# Interface replacements in a minibinder against an SsgA family regulator

The target is the SsgA family sporulation/cell division regulator from Lentzea aerocolonigenes.

Target sequence: MDHVVARTTTTVRLHTGDGLPVREIDTQLRYDSRDPLVISFVFLLHEQNVLWALGRDLVAAGLIAPAGYGDVVLRPDDQDPGRVEFWFTDGGEGSKLSAPLSEIAAFVDRTHELVPMGEEWLWLDLDAELAKVLPAVE

Starting minibinder sequence: QDYIDIAKKNYQSYGYKYEDDDDDLDKDDDPKYIIYRLAAIVSYYFYIKFKGAKDDEEKEKELHDQFMEAMDFLKRLAKKLQ

The two are predicted to dock like this:
């Protein structure tokens, strides 16, 4: 079975520690059925690009209510209902990004058209993957 | 029951950051991402298997042992890359 892919672009806003927006960042969203549990966000910074691989279910949940913990939290923007916030706290003060909620939601819906929720296993050779980490799988 | 919830949490709440100075960001060639991806896939697999083995105590014990062995292996592998 050939893999399926989806990509789109959006513009996100980077916010300072005091919440003011300071920069717009071109961002690519990527989905590939060979990695069906994940949506990749590629933030296009000039001399350094940053990729975050986020759980597809995390992204979907974060469009409705705060979701995630640890290094990544997504939530709707209470002050601007057309936007969703990404809170990244990986090893520092953290970064807050906001994105157009409808564009993120449309992309999630597109990925569900390609690989419905709960059908991700059909795109994985689970026995082959498990064999990489266990000596014998019978 | 705690291991079912752990497996579900692992594959649903996935977040991995990849940075590179060159323009070609390809996480699929990054050894650390490969380990994180395997951890998510293994957790997804065992979540499905645990749900299917409800009320089968012998199978649940077998699955638990396999899940813990796989996760322990991945943790050791991830430490070697630090």
């Amino acid at each position: 079975m050939d893999h399926v892919v989806a990509r789109t672009t959006t513009t996100v806003r980077l916010h300072t520690g005091d919440g003011l927006p300071v920069r717009e960042i071109d961002t690519q969203l990527r989905y590939d059925s060979r990695d069906p549990l994940v949506i990749s966000f590629v933030f296009l910074l000039h001399e350094q690009n940053v990729l975050w691989a986020l759980g597809r279910d995390l992204v979907a949940a974060g469009l409705i209510a705060p979701a995630g913990y640890g290094d990544v939290v997504l939530r709707p923007d209470d002050q601007d209902p057309g936007r969703v916030e990404f809170w990244f706290t990986d090893g520092g003060e953290g970064s807050k990004l906001s994105a157009p909620l409808s564009e993120i939601a449309a992309f999630v819906d597109r990925t569900h058209e390609l690989v419905p929720m709960g059908e991700e296993w059909l795109w994985l050779d689970l026995d082959a993957e498990l064999a990489k980490v266990l000596p014998a799988v019978e | 029951q705690d291991y079912i919830d752990i497996a579900k949490k692992n594959y649903q709440s996935y977040g991995y950051k990849y940075e590179d100075d060159d323009d070609d960001l390809d996480k699929d060639d990054d050894p650390k991402y490969i380990i994180y991806r395997l951890a998510a896939i293994v957790s997804y697999y065992f979540y499905i298997k645990f749900k299917g083995a409800k009320d089968d105590e012998e199978k649940e014990k077998e699955l638990h042992d396999q899940f813990m062995e796989a996760m322990d292996f991945l943790k050791r592998l991830a430490k070697k890359l630090q």

All structures and effects on binding described here are computed predictions, not laboratory measurements.

## The second helix and the segment leading into it

In round 1, the predicted affinity conferred by Y44D and L74M trails that of the starting design, which remains the running best. Y44, in the binder's second helix, lies against target L37, E120, W121 and L124, and hydrogen bonds to E120 and the W121 backbone. Aspartate keeps only the L37 contact and brings a negative charge near target D57. In the third helix, M74 loses leucine's contact with target V133, so either replacement could contribute.

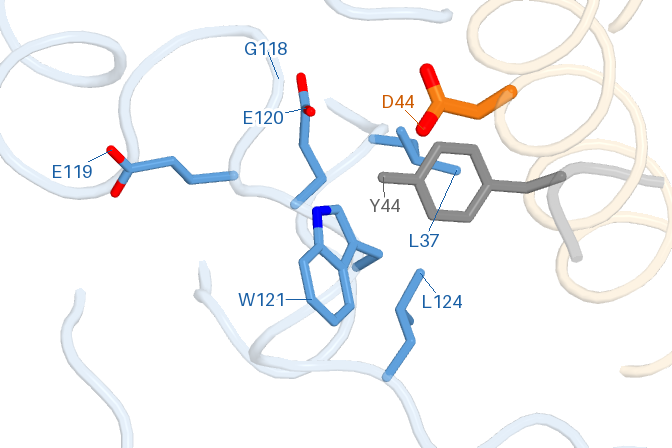
Y44D beside target L37, E120, W121 and L124, with the old side chain gray, the new one orange and target residues blue. Only one of the repeated predictions is pictured each time, with dashes for its possible hydrogen bonds; the discussion ignores those that don't recur across predictions.

Under Y16F and Y44S in round 2, the interface is expected to become weaker. Binder position 16 retains its backbone hydrogen bond to target A53, whereas S44 reaches only target L37. Serine is uncharged, which suggests that losing tyrosine's contacts matters even without repulsion, although Y16F may share the cost.

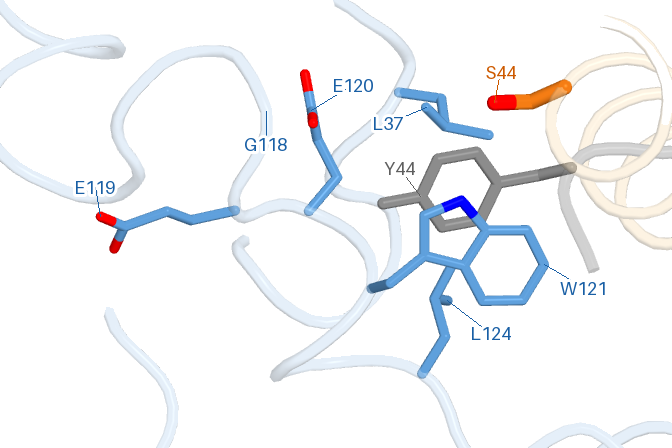
Y44S with target L37, E120, W121 and L124.

In the modelled complex, the L25F variant of round 3 binds about as favorably as the running best and is not retained. The larger loop residue keeps its contact with target N49 and reaches target L51, but binder Y18 loses its packing against L51. One contact may simply substitute for the other.

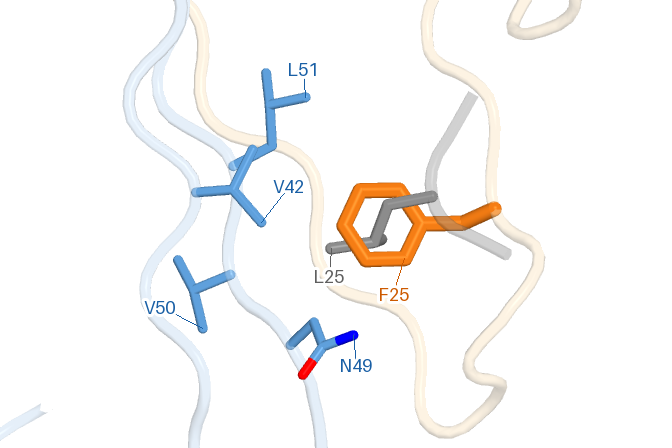
L25F near target V42, N49, V50 and L51.

As a result of R37S in round 4, predicted affinity decreases. From the second helix, R37 forms salt bridges with target D35 and E129 and a hydrogen bond to the backbone of target R34. Serine only grazes D35. This isolated replacement suggests that a long, positive side chain is needed to span the acidic pair.

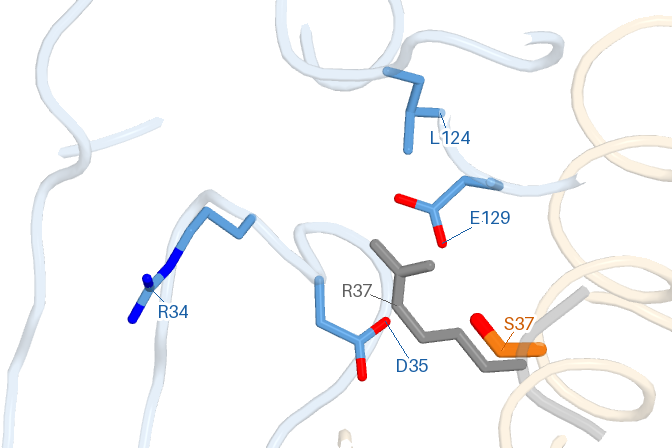
R37S among target R34, D35 and E129.

## The helical face and the flanking loops

With Q66E applied in round 5, binding is predicted to be reduced. Q66, in the third helix, only brushes target L134, and glutamate makes no lasting contact. Binder Y45 gains a hydrogen bond to the target L124 backbone, while binder L25 and K27 lose contact with target N49 and A53, respectively. These scattered shifts offer no clear explanation.

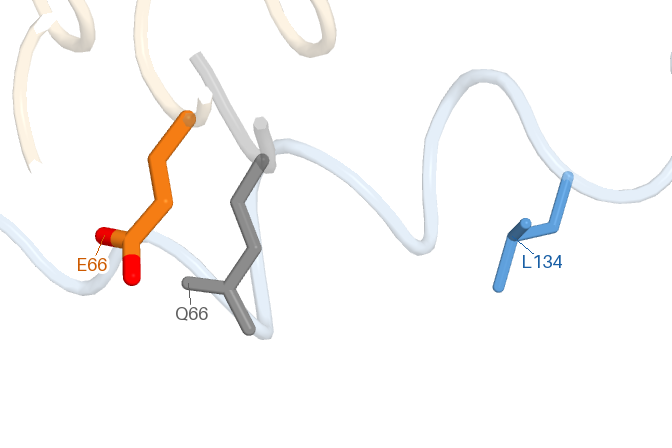
Q66E next to target L134.

The computed affinity conferred by D21E and L74Y in round 6 falls below that of the running best. Loop position 21 stays at the fringe, near target Q48, while Y74 gives up the contact with target V133. Binder I34 and I35 now meet V133, but binder I41 parts from target E129. As in round 1, leucine may fit position 74 better, though neither round isolates it.

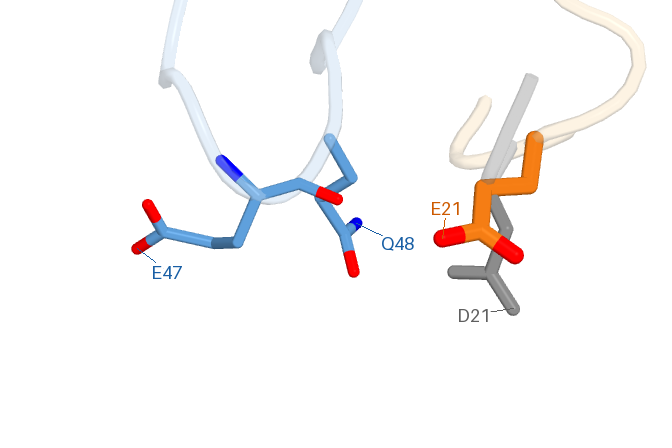
D21E beside target E47 and Q48.

Under F46L in round 7, the modelled interface weakens. F46, in the second helix, rests against target L130, whereas leucine finds no stable partner. The ring's greater reach probably matters, and new contacts from binder Y45 to target L124 and binder F73 to target V137 do not appear to compensate.

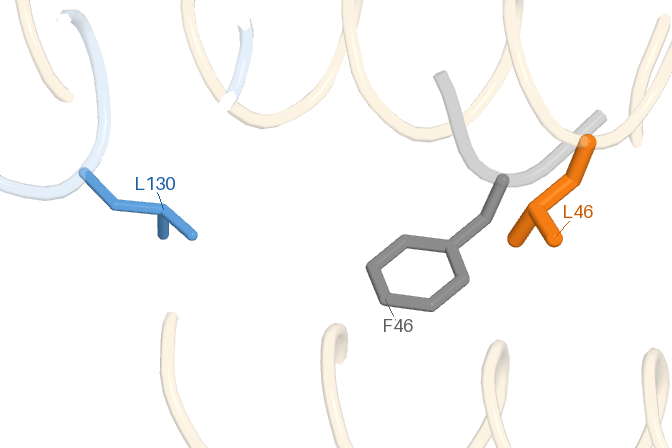
F46L with target L130.

In round 8, the variant carrying Y14S and I41V is predicted to bind about as favorably as the running best, which stays in place. S14 gives up tyrosine's contact with target V38 and the backbone hydrogen bond to target G55, while V41 preserves isoleucine's contacts with target L124 and E129. The contacts do not explain why the losses are tolerated.

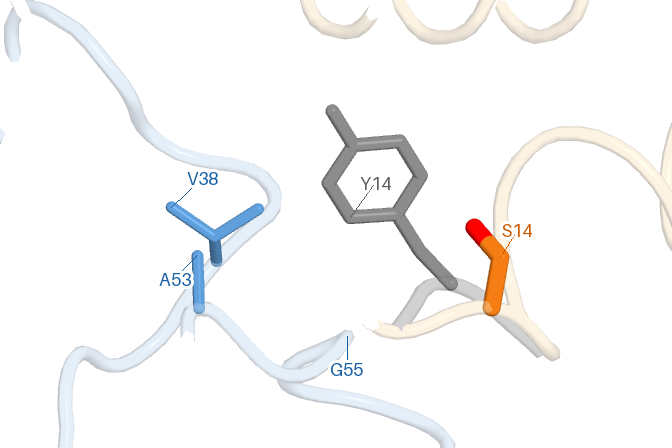
Y14S near target V38, A53 and G55.

As a result of K27Y and Y44T in round 9, predicted affinity drops sharply. The variant cannot be placed reliably on the target, so its contacts are unknown. In the running best, loop residue K27 forms a salt bridge with target D35 and lies along target L51 and A53. Removing it together with Y44 plausibly releases separate anchors at once.

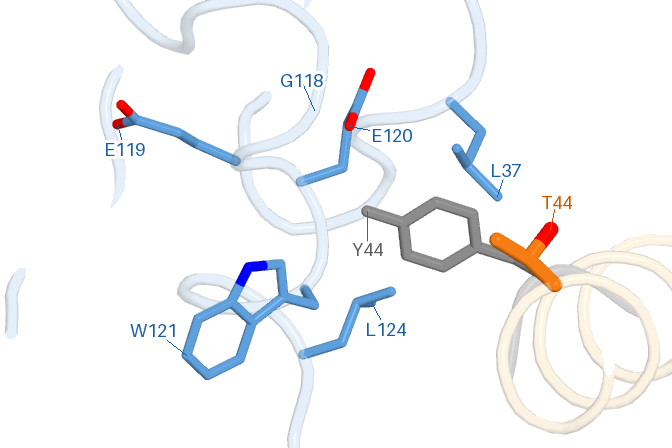
Y44T near target L37, E120, W121 and L124, with the variant superimposed on the earlier design's pose.

With Y45M applied in round 10, binding is expected to be roughly maintained, and the replacement is not carried forward. Methionine keeps tyrosine's contact with target L126 but loses target L130, which binder F73 now meets. A flexible hydrophobic side chain seems adequate here, perhaps because neighbors share the same patch.

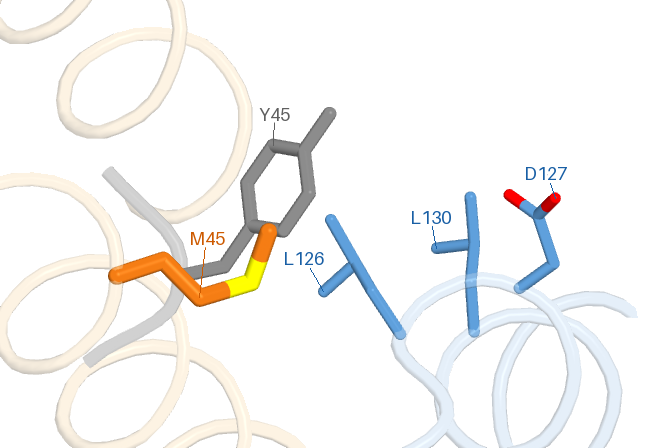
Y45M beside target L126 and L130.

In round 11, the predicted affinity conferred by V42R trails that of the running best. V42, in the second helix, makes only glancing contact with target V133. Arginine instead lies against target W121 and L126, and the binder adopts a different pose. The original arrangement may be unable to accommodate a long, charged residue beside this hydrophobic surface.

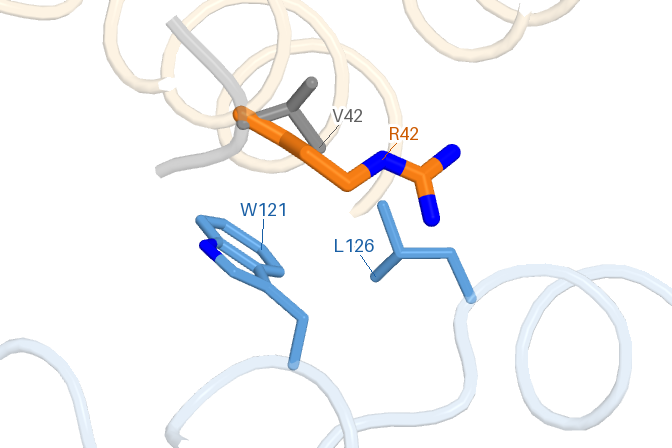
V42R near target W121 and L126, with the old binder superimposed on the new pose.

## Around target D35, V38 and A53

Under Y11H and Y33F in round 12, the interface is predicted to become weaker. Binder position 11 is peripheral before and after. F33 still rests on target A53, but lacks the hydroxyl with which tyrosine hydrogen bonds to target D35. That loss is a likely cause, although an effect of Y11H cannot be excluded.

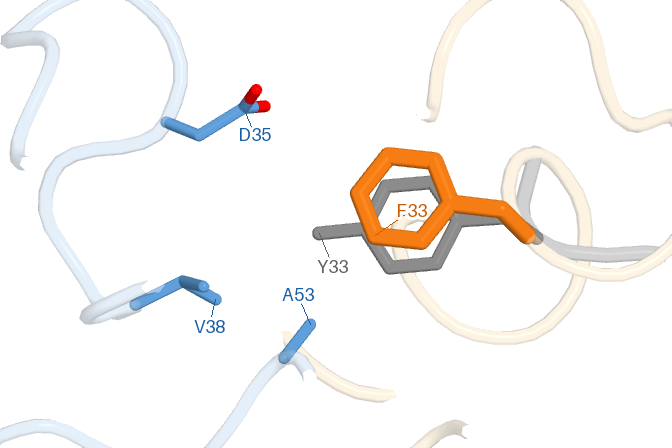
Y33F with target D35, V38 and A53.

In the computed complex, the Y33I variant of round 13 binds less favorably than the running best. Isoleucine keeps neither the bond to target D35 nor the contact with target A53, and binder K27 loses its packing against target L51 and A53. Together with round 12, this suggests that both the ring and the hydroxyl of Y33 are useful.

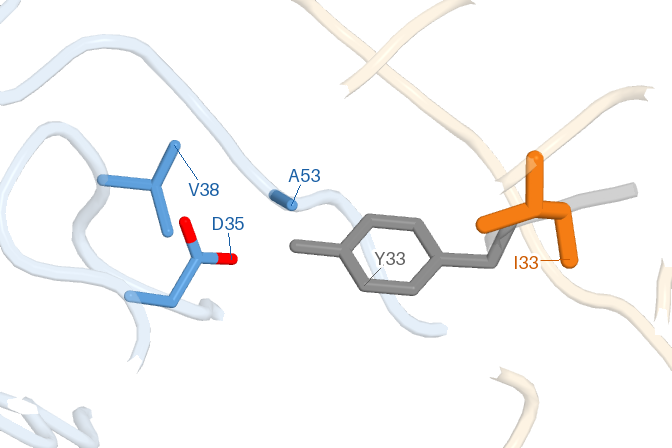
Y33I with target D35, V38 and A53.

As a result of Y14F and E69K in round 14, predicted affinity increases, and this variant becomes the running best. F14 keeps the contact with target V38 and the backbone bond to target G55, and adds target A53. K69, in the third helix, loses glutamate's contact with target L134. A less polar ring may suit its hydrophobic neighbors, and lysine may suit the acidic target, but the two effects cannot be separated.

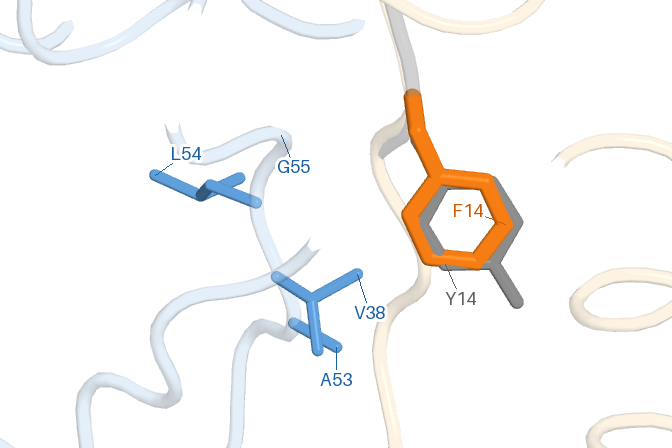
Y14F among target V38, A53, L54 and G55.

## The first two helices and the paired strand

With D20A and Y44N applied in round 15, predicted binding is greatly reduced. Loop position 20 remains marginal, near target N49. N44 touches target L37 and hydrogen bonds to target W121, but loses the bond to E120 and the ring's packing against E120, W121 and L124. Binder I41 and Y45 gain contact with W121, apparently without making up the loss. Every smaller residue tried at position 44 accompanies a decline, though always alongside another replacement.

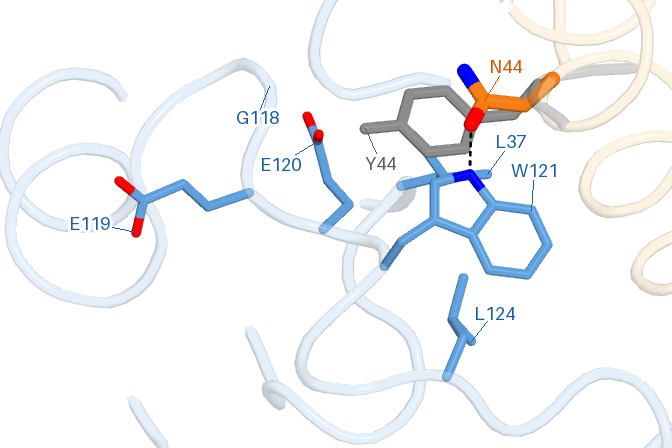
Y44N beside target L37, E120, W121 and L124.

The modelled affinity conferred by I34V in round 16 roughly equals that of the running best, and isoleucine stays. Neither residue holds a persistent contact with the target, so trimming this second-helix side chain probably changes little at the interface.

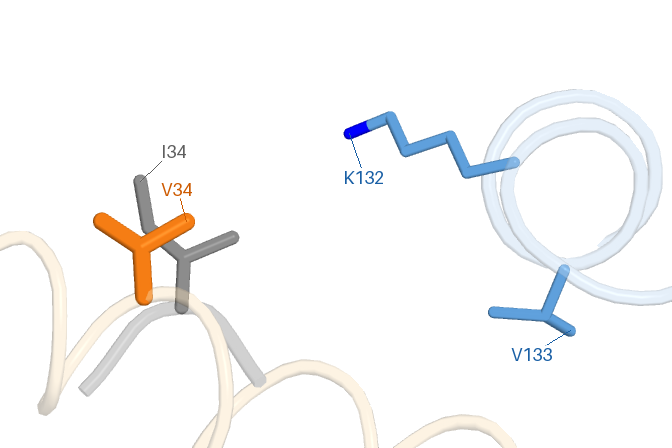
I34V near target K132 and V133.

Under Q12E in round 17, the interface is expected to become stronger, and the replacement joins the running best. In the first helix, E12 still touches target D57 and exchanges a backbone hydrogen bond with target L58 for packing against it. Although this brings like charges together, binder K8 gains a salt bridge to D57, and binder V42 and A70 gain contact with target V133. These adjustments may outweigh the repulsion and the lost contact between binder S13 and target Y69.

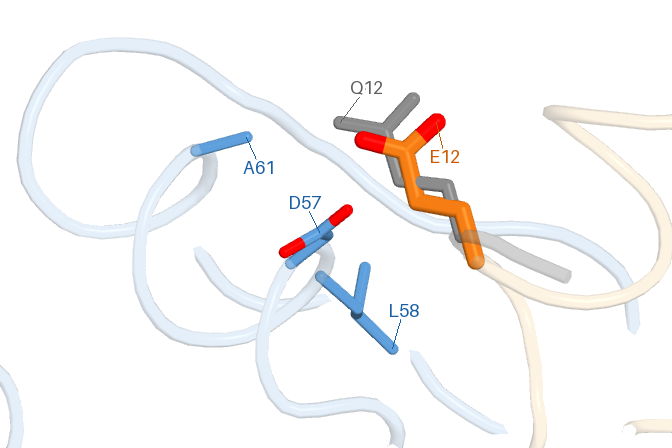
Q12E beside target D57, L58 and A61.

In the modelled complex, the Y16F variant of round 18 binds far less favorably than the running best. This strand residue keeps its backbone hydrogen bond to target A53, yet the salt bridges from binder K8 to target D57 and binder K27 to target D35 disappear, as does the contact of binder L38 with target K132. The hydroxyl may help organize the binder, but the local contacts do not explain so large a loss.

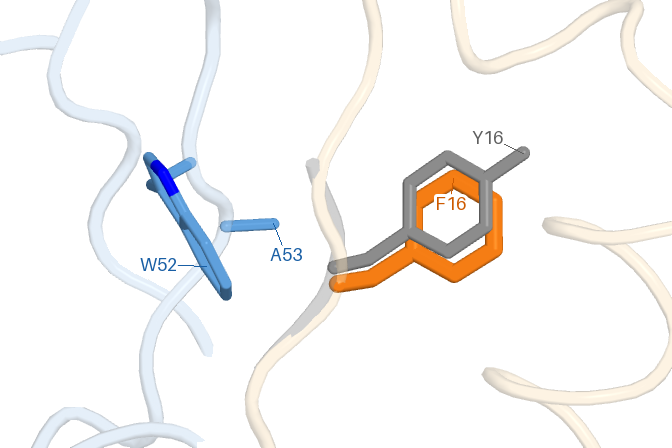
Y16F next to target W52 and A53.

## What the target wants from a binder

The best design overall comes from round 17. It carries Q12E, Y14F and E69K, has a confidently modelled interface, and is predicted to bind far better than the starting design.

Final sequence: QDYIDIAKKNYESFGYKYEDDDDDLDKDDDPKYIIYRLAAIVSYYFYIKFKGAKDDEEKEKELHDQFMKAMDFLKRLAKKLQ

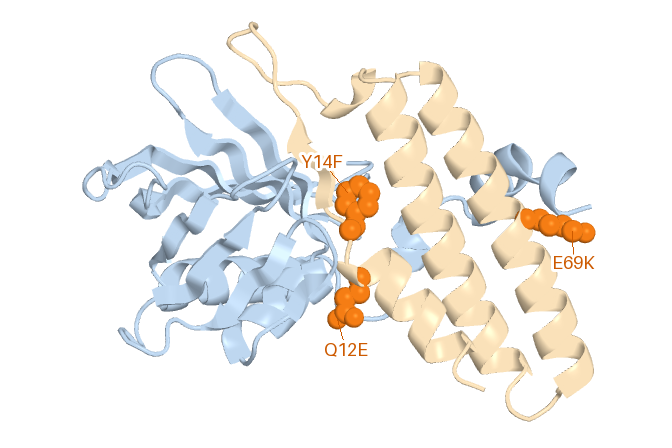
The final complex, with the target pale blue, the binder pale orange and the side chains that differ from the start as orange spheres.

The predictions favor a binder whose backbone at positions 14, 16 and 18 pairs with target G55, A53 and L51, with tyrosine retained at 16. Around target D35, they favor lysine at binder position 27, tyrosine at 33 and an arginine at 37 that also reaches target E129. Binder position 44 appears to need a large aromatic side chain that can hydrogen bond, while hydrophobic residues at 41, 42, 45, 46 and 74 suit the target surface from L124 to V133. Glutamate at 12 is favored with K8 nearby, and phenylalanine at 14 together with lysine at 69.

Conservative or hydrophobic exchanges at binder positions 25, 34, 41 and 45 appear tolerable. The predictions argue against shrinking R37, Y44 or F46, removing the hydroxyl of Y16 and probably of Y33, and introducing arginine at 42 or glutamate at 66.